The starting design was a 78-residue helical minibinder that lay with its first two helices against its target, a tail assembly protein. Every structure and outcome described here is a computational prediction, and none comes from an assay.

Target sequence: MSRHDEPQDQPRIFMRHARKLGYCKNGSERLAERFGITFEQFLREGYPVAEAVKSANPLLRKAAAVAQQEWDEAHAHGK

Starting design: SPEARRIFEQLSESLEFLLDMARHYLNAVPDDEYASTAEQIIRLLNEIKPHFEAAGPEALALYREFARIIKRIIRARQ

This is the structural model for those sequences.
């Protein structure tokens, strides 16, 4: 699935962000379950950064920071 | 307090994540990727430790138990 088919309404964590941090597929599958979404849904739609930053889980917050940075760079139309 | 319990539980999720990496992902990597993958897991363990220290002695004790298990798994291959 290419990036241009992804939801663009807000910053979201996708598998590429987890992979950049060295997180494995199996761990990401279990993380999706804890959020109440299927892994297929995670791969297609991602997981919102706004929800991820509510967690005290530091590994989830690291992934959220990577996704937020990607979003900010892609949407840097003016500070 | 309920907030402190929620924070503790969410911190614990990070340990479960790293344990899953050690049990499932590390076991699946090729031999030539093993050392770098194991180093990544240890690096992540070190990065999260201060959060457990800040959360108090119960959280730090949980961190130490998981870290011991994860390191044992890492050492068992080879």
């Amino acid at each position: 699935m290419s990036r241009h088919d992804e939801p663009q309404d807000q910053p979201r964590i996708f598998m590429r962000h987890a992979r950049k941090l060295g997180y494995c597929k199996n761990g990401s599958e279990r993380l999706a379950e804890r959020f109440g979404i299927t892994f297929e849904q995670f791969l297609r739609e991602g997981y919102p950064v706004a929800e991820a930053v509510k967690s005290a889980n530091p590994l989830l917050r690291k992934a959220a920071a990577v996704a937020q940075q990607e979003w900010d760079e892609a949407h840097a139309h003016g500070k | 307090s309920p907030e402190a319990r929620r924070i503790f539980e969410q911190l614990s999720e990070s340990l479960e994540f790293l344990l899953d990496m050690a049990r499932h992902y590390l076991n699946a990597v090729p031999d030539d990727e093993y050392a770098s993958t194991a180093e990544q897991i240890i690096r992540l363990l070190n990065e999260i430790k201060p959060h457990f220290e800040a959360a108090g002695p119960e959280a730090l004790a949980l961190y130490r138990e998981f870290a011991r298990i994860i390191k044992r798994i890492i050492r068992a291959r080879q």

Helix 1 set Phe17 against the target's Tyr23, Gly27, Leu31 and Leu59, with the binder's Ser14, Leu18 and Met21 packing nearby. On the same helix, Glu13 and Asp20 formed salt bridges to target Arg34 and Arg30, while Gln10 hydrogen-bonded to the backbone of target Ala56. From helix 2, Leu44, Ile48 and His51 covered the surface around target Pro58 and Leu59, and Gln40 and Glu47 added polar contacts.

Each candidate was made from, and compared with, the best design so far, called the parent. All swaps were in the binder.

## Candidate 1: Changing charges

Asp20→Ile + His24→Arg + Tyr25→Gln + Glu47→Arg scored far below the parent, and no reliable bound structure emerged. Asp20 and Glu47 had paired with the target's Arg30 and Lys62. Removing those acids while adding arginines probably made the binder a poor match for a positively charged surface.

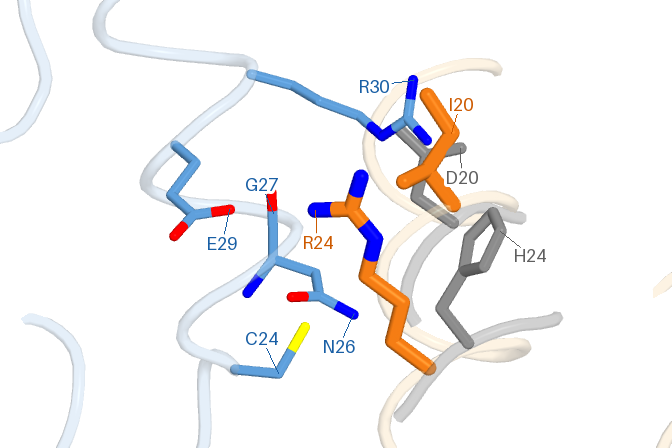
His24→Arg and Asp20→Ile overlaid on the parent's pose near target Asn26 and Arg30, with old side chains gray, new ones orange and target residues blue. Only one of the repeated predictions is pictured each time, with dashes for its possible hydrogen bonds; only those that persist from model to model count as bonds in the text.

## Candidate 2: Along helix 2

With Gln40→Leu + His51→Asp, predicted affinity was higher. Leu40 gave up glutamine's hydrogen bond to the backbone of target Leu21 and rested against neighboring Gly22, whose lack of a side chain lets a nonpolar group approach closely. Asp51 touched target Pro58, as histidine had, and its charge may have suited the basic surroundings. Either swap could explain the gain, and both went into the new parent.

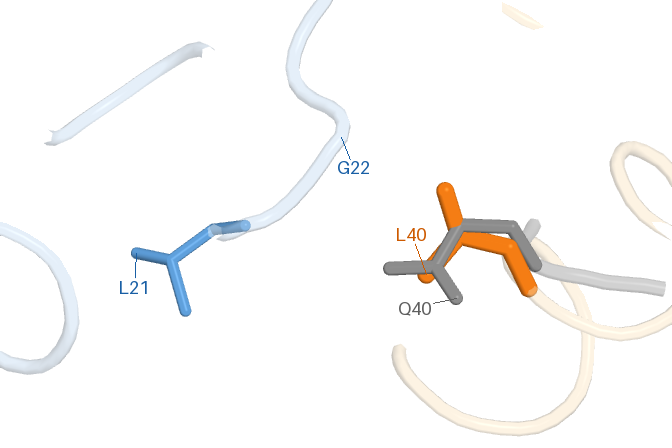
Gln40→Leu beside the target's Leu21 and Gly22.

## Candidate 3: Positions 14 and 51

Ser14→Lys + Asp51→Leu gave a much lower predicted affinity, and the binder could not be placed with confidence. Both old residues had touched target Pro58, and Ser14 also met target Leu59. A long, charged lysine may not have fitted where a small serine lay against these nonpolar side chains.

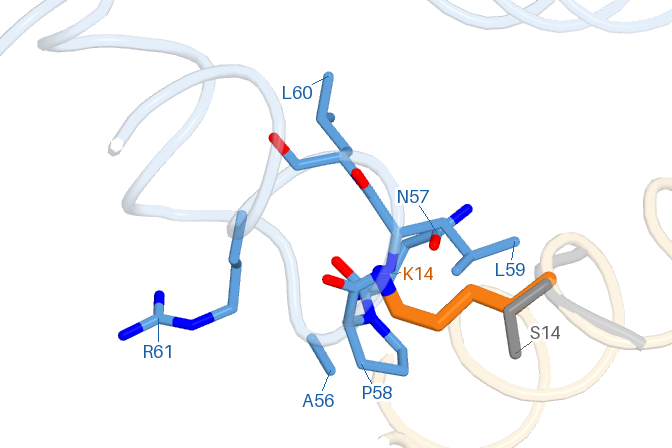
Ser14→Lys on the parent's pose, near target Asn57, Pro58 and Leu59.

## Candidate 4: Resizing nonpolar residues

The pair Leu11→Trp + Ile48→Val scored far below the parent, leaving the binding mode uncertain. Leu11 had leaned on target Ala56, and Ile48 on target Pro58 and Leu59. Tryptophan could have crowded the first site, while valine, one carbon smaller than isoleucine, could have loosened the second.

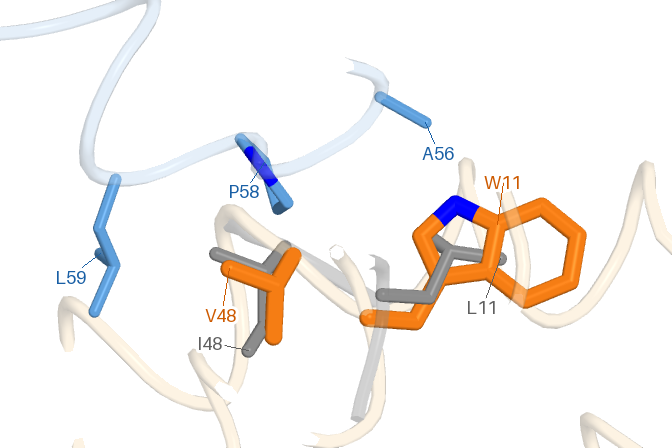
Ile48→Val and Leu11→Trp superimposed on the parent's pose, with target Ala56, Pro58 and Leu59.

## Candidate 5: A pair of serines

Predicted affinity was lower for Gln10→Ser + Glu13→Ser. Ser10 still touched target Ala56 but lacked glutamine's hydrogen bond to its backbone. Ser13 held target Arg34 through a hydrogen bond in place of a salt bridge. Binder Asp51 gained a salt bridge to target Arg61, which apparently did not make up for the losses.

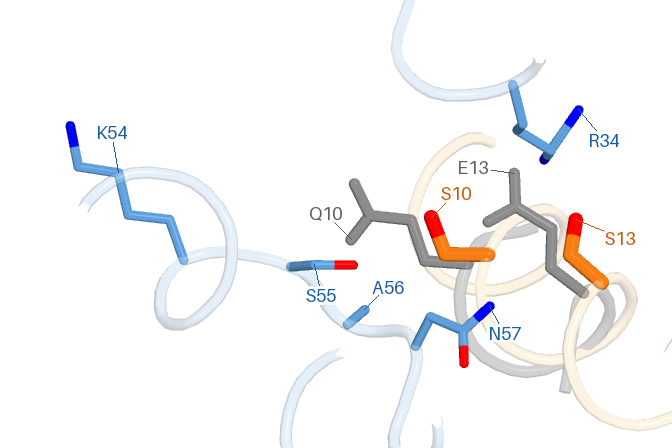
Gln10→Ser and Glu13→Ser with target Arg34, Ala56 and Asn57.

## Candidate 6: Moving a ring

Ser14→Trp + Phe17→Thr scored far below the parent and yielded no dependable pose. The swaps put a bulky ring where serine had met target Pro58 and Leu59, and removed the ring that had spanned target Tyr23, Gly27, Leu31 and Leu59. Crowding at one spot and a gap at the other are both plausible.

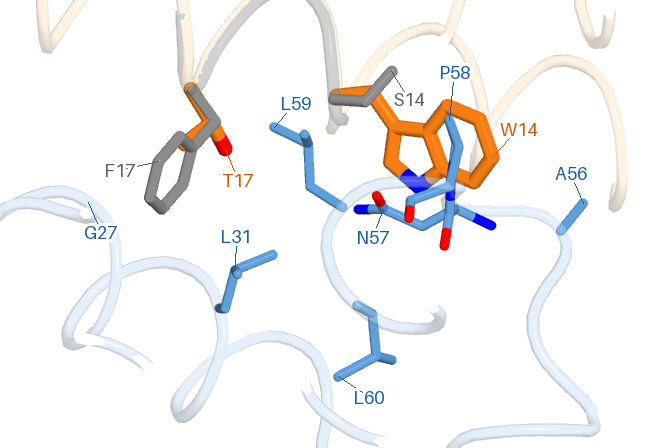
Phe17→Thr and Ser14→Trp laid over the parent's pose, near target Gly27, Leu31, Pro58 and Leu59.

## Candidate 7: Acids and packing

For Glu13→Ser + Asp20→Ser + Met21→Trp + Leu44→Val, predicted affinity was far lower, and the modelled complex was unreliable. Neutral serines could not replace the salt bridges to target Arg34 and Arg30. The other swaps enlarged the residue against target Cys24 and shortened one against target Tyr23, Leu59 and Lys62, so packing may have suffered too.

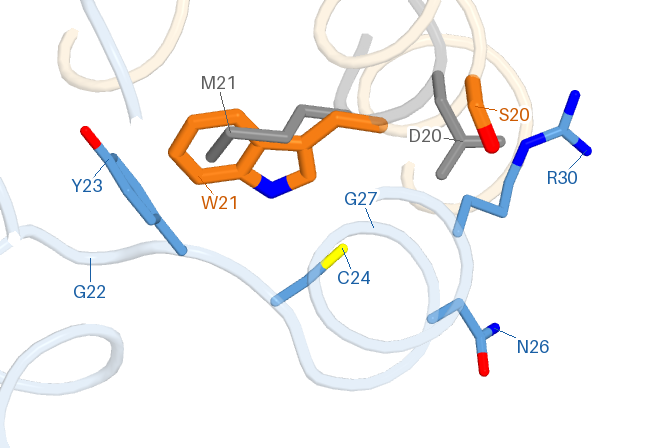
Met21→Trp and Asp20→Ser near the target's Tyr23, Cys24 and Arg30.

## Candidate 8: Across three helices

Ser12→Thr + Leu40→Gln + Phe52→Ile + Ile73→Val scored far below the parent, with no clear placement on the target. Only Leu40 had made a steady contact, with target Gly22, and glutamine had been accommodated there in the starting design. The contacts do not explain so large a drop; the other swaps may have disturbed the binder's own fold.

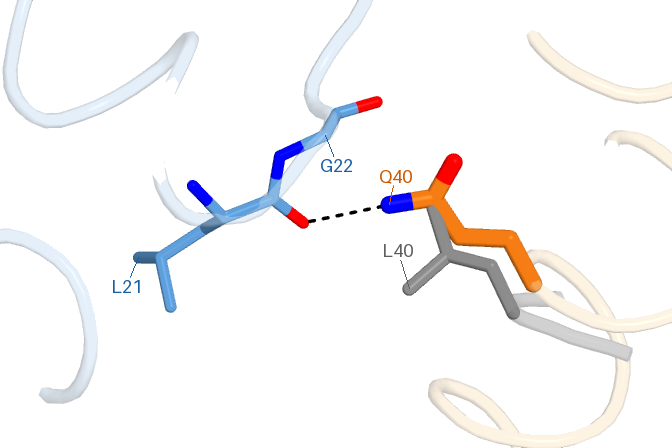
Leu40→Gln next to target Leu21 and Gly22.

## Candidate 9: Redistributing rings and charges

Predicted affinity was much lower after Leu11→Phe + Glu13→Phe + Phe17→Val + Leu44→Lys, and no trustworthy pose was found. The binder lost the acid that had paired with target Arg34 and the ring that had covered target Leu31 and Leu59. Lysine also put a positive charge where Leu44 had touched target Lys62, possibly adding repulsion.

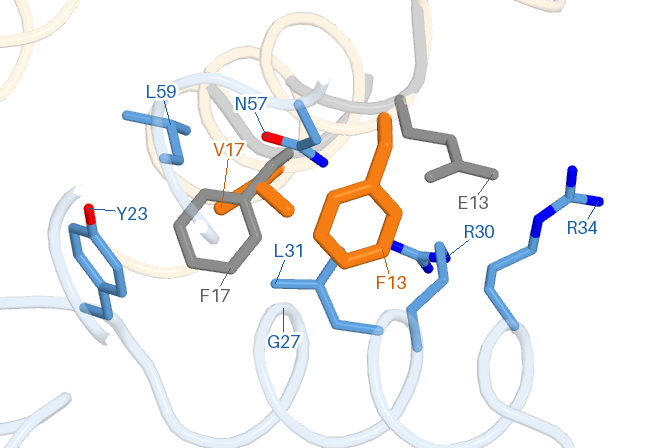
Phe17→Val and Glu13→Phe on the parent's pose, with target Tyr23, Leu31, Arg34 and Leu59.

## Candidate 10: Positions 7, 17, 20 and 44

Ile7→Tyr + Phe17→Val + Asp20→Leu + Leu44→Thr scored far below the parent. Tyr7 stayed on target Ala56, but neither Val17 nor Thr44 reached target Tyr23, and Thr44 also let go of target Leu59. Leu20 touched target Asn26 instead of pairing with target Arg30, which binder Glu13 picked up. Thinner nonpolar packing is a likely contributor.

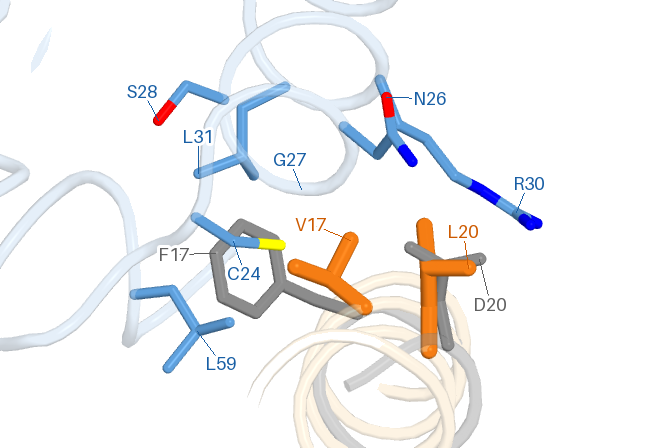
Phe17→Val and Asp20→Leu among target Asn26, Arg30, Leu31 and Leu59.

## Candidate 11: Methionine and tryptophan

Gln10→Met + Leu18→Trp left predicted affinity far lower and the binder's position in doubt. Methionine could not donate the hydrogen bond that glutamine had made to the backbone of target Ala56. Leu18 had sat against target Leu59, where a much larger tryptophan may have held the two proteins apart.

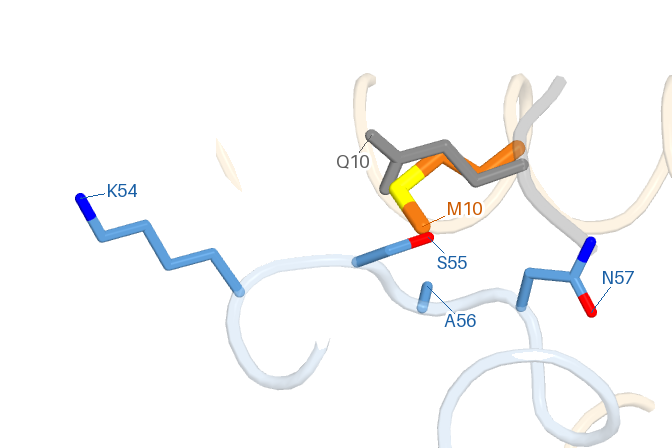
Gln10→Met overlaid on the parent's pose beside target Ser55, Ala56 and Asn57.

## Candidate 12: Shifting polarity

The combination Gln10→Phe + Leu11→Phe + Phe17→Glu + Leu40→Asn scored far below the parent, without a convincing bound structure. Rings replaced residues that had touched target Ala56, and a polar amide replaced the leucine on target Gly22. In the parent's pose, Glu17 would face target Leu31 and Leu59, probably a costly place to bury a charge.

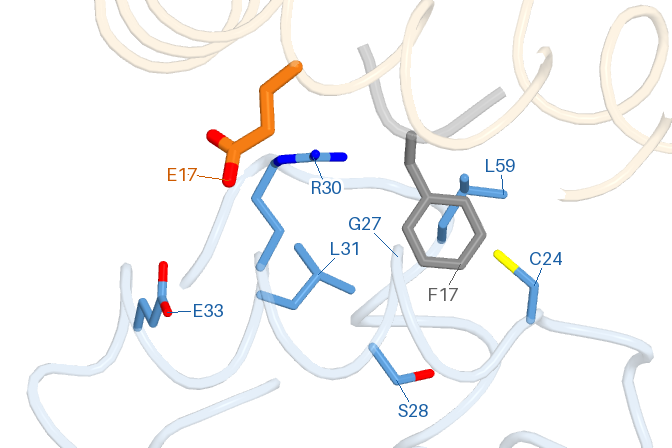
Phe17→Glu placed on the parent's pose, near target Gly27, Leu31 and Leu59.

## Candidate 13: Branched side chains

With Glu13→Leu + Phe17→Ile, predicted affinity was lower. Leu13 lay against target Arg30, Leu31 and Arg34 but could form no salt bridge, although binder Glu16 gained one to target Arg30. Ile17 kept phenylalanine's contacts with target Gly27, Leu31 and Leu59 while losing Tyr23, which suggests it was only a partial substitute for the ring.

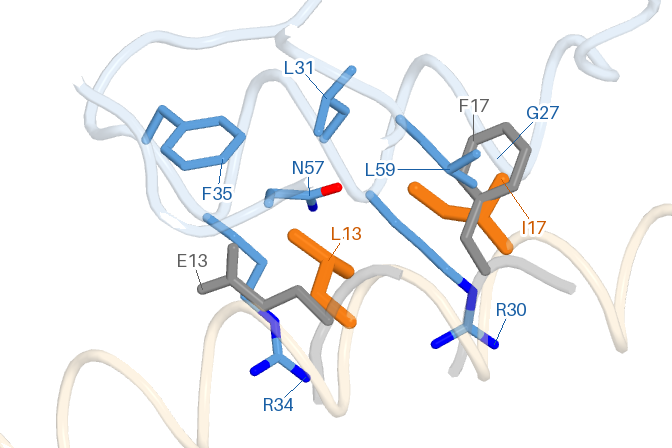
Phe17→Ile and Glu13→Leu with target Arg30, Leu31, Arg34 and Leu59.

## Candidate 14: Helix 1 and the C-terminus

Gln10→Gly + His24→Asp + Ala76→Leu + Arg77→Lys scored above the parent, and all four swaps were carried forward. Gly10 lost the hydrogen bond to target Ala56 and only grazed that loop, while binder Glu13 gained a hydrogen bond to target Asn57. Asp24 hydrogen-bonded to target Asn26, where histidine had made no lasting contact. Positions 76 and 77 stayed off the interface. The new polar contacts may have helped, but no swap was tested alone.

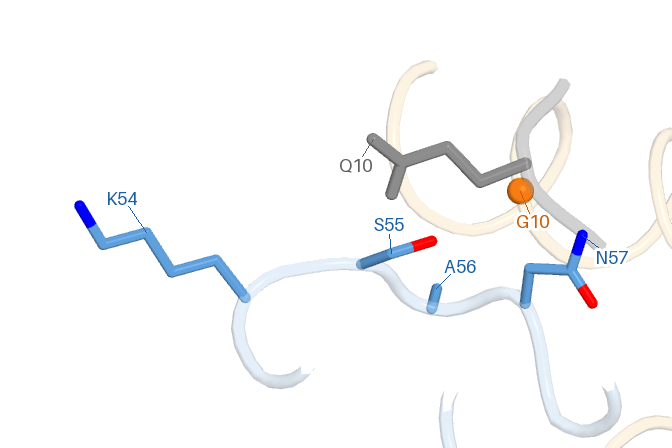
Gln10→Gly beside target Lys54, Ser55, Ala56 and Asn57.

## Candidate 15: Alanine and leucine

Predicted affinity was far lower for Gly10→Ala + Ile48→Leu. Ala10 settled against target Ala56 and Asn57, and Leu48 met target Pro58 and Leu59 as isoleucine had. Elsewhere, binder Glu13 lost its hydrogen bond to target Asn57, and binder Ser14 and Asp20 came away from target Pro58 and Gly27, respectively. Helix 1 may have shifted, though the contacts only partly explain the size of the drop.

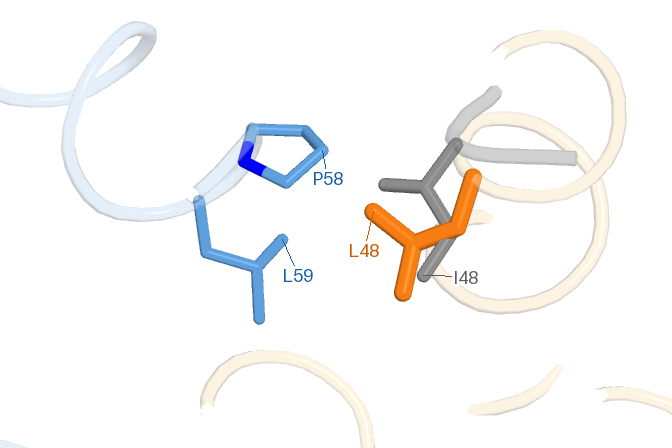
Ile48→Leu with the target's Pro58 and Leu59.

## Candidate 16: A pair of glutamates

Arg6→Glu + Phe17→Glu scored far below the parent. Position 6 only brushed the target before and after, whereas Glu17 lost the ring's contacts with target Tyr23 and Leu31. Binder Asp51 gained a salt bridge to target Arg61, but neither new acid formed one. Even on this basic target, negative charge seemed ill suited to the nonpolar patch.

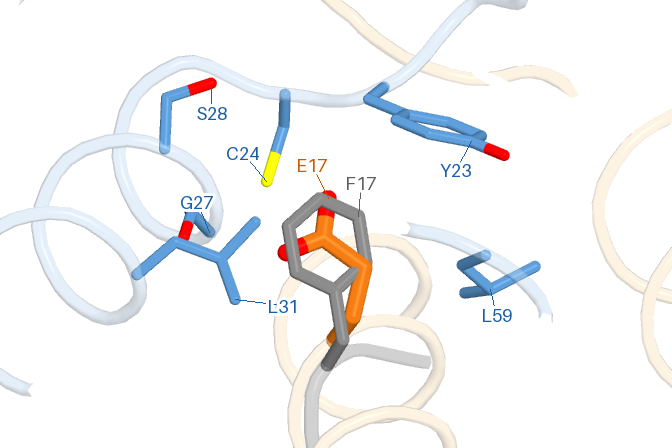
Phe17→Glu amid target Tyr23, Gly27, Leu31 and Leu59.

## Candidate 17: Positions 37 and 44

Thr37→Ser + Leu44→Asn had a higher predicted affinity and became the parent. Position 37 made no steady target contact in either form. Asn44 kept leucine's contact with target Leu59 and added a hydrogen bond to the backbone of target Leu21. An amide can offer such a bond where leucine cannot, a plausible source of the gain, although Ser37 may have contributed indirectly.

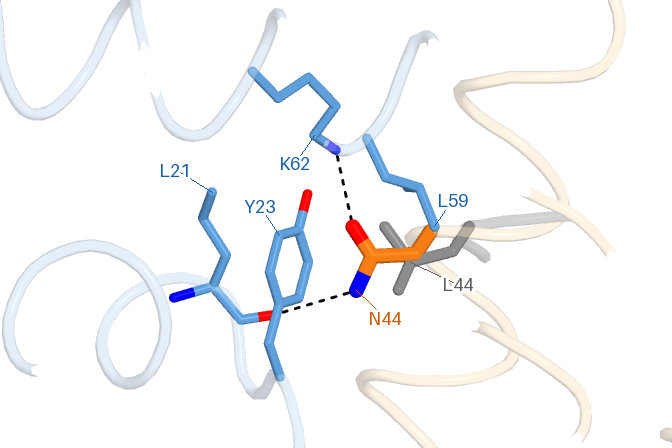
Leu44→Asn with target Leu21, Tyr23, Leu59 and Lys62.

## Candidate 18: Positions 7 and 14

Ile7→Met + Ser14→His scored far below the parent, and the bound arrangement was unresolved. Ile7 had scarcely reached target Ala56, so suspicion falls mainly on position 14, against target Pro58 and Leu59. Like lysine and tryptophan before it, histidine may have been too large.

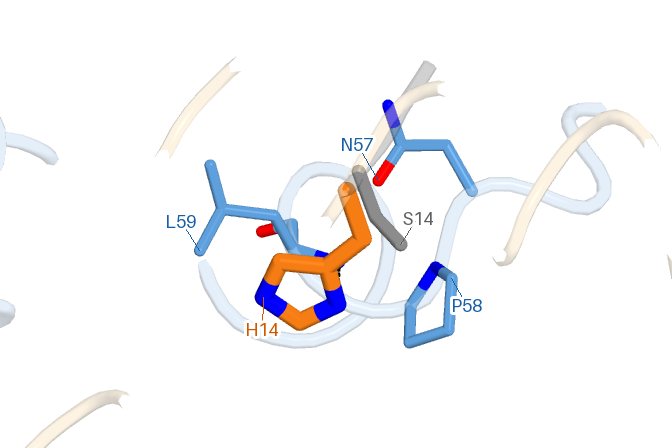
Ser14→His near target Asn57, Pro58 and Leu59.

## Candidate 19: Leucine and tryptophan

For Ile7→Leu + Phe17→Trp, predicted affinity was lower. Leu7 remained marginal to the interface. Trp17 retained target Tyr23, Leu31 and Leu59 and reached Arg34 and Leu60, but left Gly27 and Ser28. Nearby, binder Asp24 gained a salt bridge to target Arg30, while binder Asp20 and Met21 lost their packing against target Gly27 and Cys24. The larger ring seemed to fit only by rearranging its neighbors.

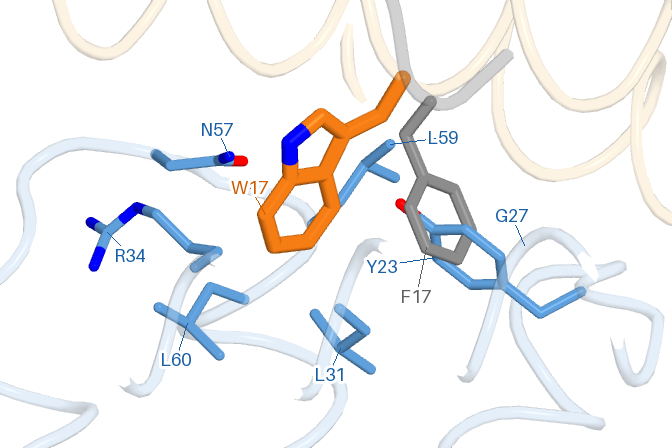
Phe17→Trp among target Tyr23, Gly27, Leu31, Arg34, Leu59 and Leu60.

## The final design

Candidate 17 was the best overall, scoring far above the starting design with a confidently predicted interface. It carried Gln10→Gly + His24→Asp + Thr37→Ser + Gln40→Leu + Leu44→Asn + His51→Asp + Ala76→Leu + Arg77→Lys.

Final sequence: SPEARRIFEGLSESLEFLLDMARDYLNAVPDDEYASSAELIIRNLNEIKPDFEAAGPEALALYREFARIIKRIIRLKQ

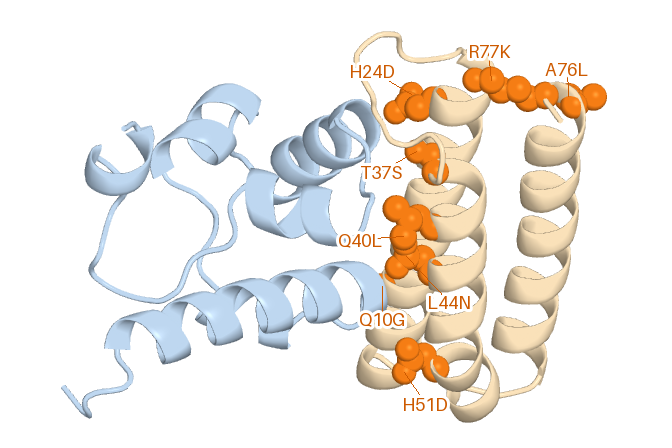
The whole final complex, with the target pale blue, the binder pale orange and side chains that differ from the start as orange spheres.

## What this target wants

Because swaps always came in groups, preferences at single positions are inferences. The predictions favored a closely fitted nonpolar center around target Leu59: binder Phe17 reaching across to target Tyr23 and Leu31, binder Leu18 and Ile48 alongside, and a small Ser14 against target Pro58. Every candidate that replaced Phe17 scored below its parent, with the isoleucine and tryptophan versions losing least.

Around that center, they favored acids facing the target's basic residues, with binder Glu13, Asp20 and Glu47 paired to target Arg34, Arg30 and Lys62. The edges allowed more change. There the best binder had nonpolar Leu40 on target Gly22, the Asn44 amide bonded to the backbone of target Leu21, glycine at position 10, and aspartates at 24 and 51.

The predictions argued against enlarging binder Ser14, reshaping Ile48, removing the salt-bridging acids, or putting a small or charged side chain in place of Phe17.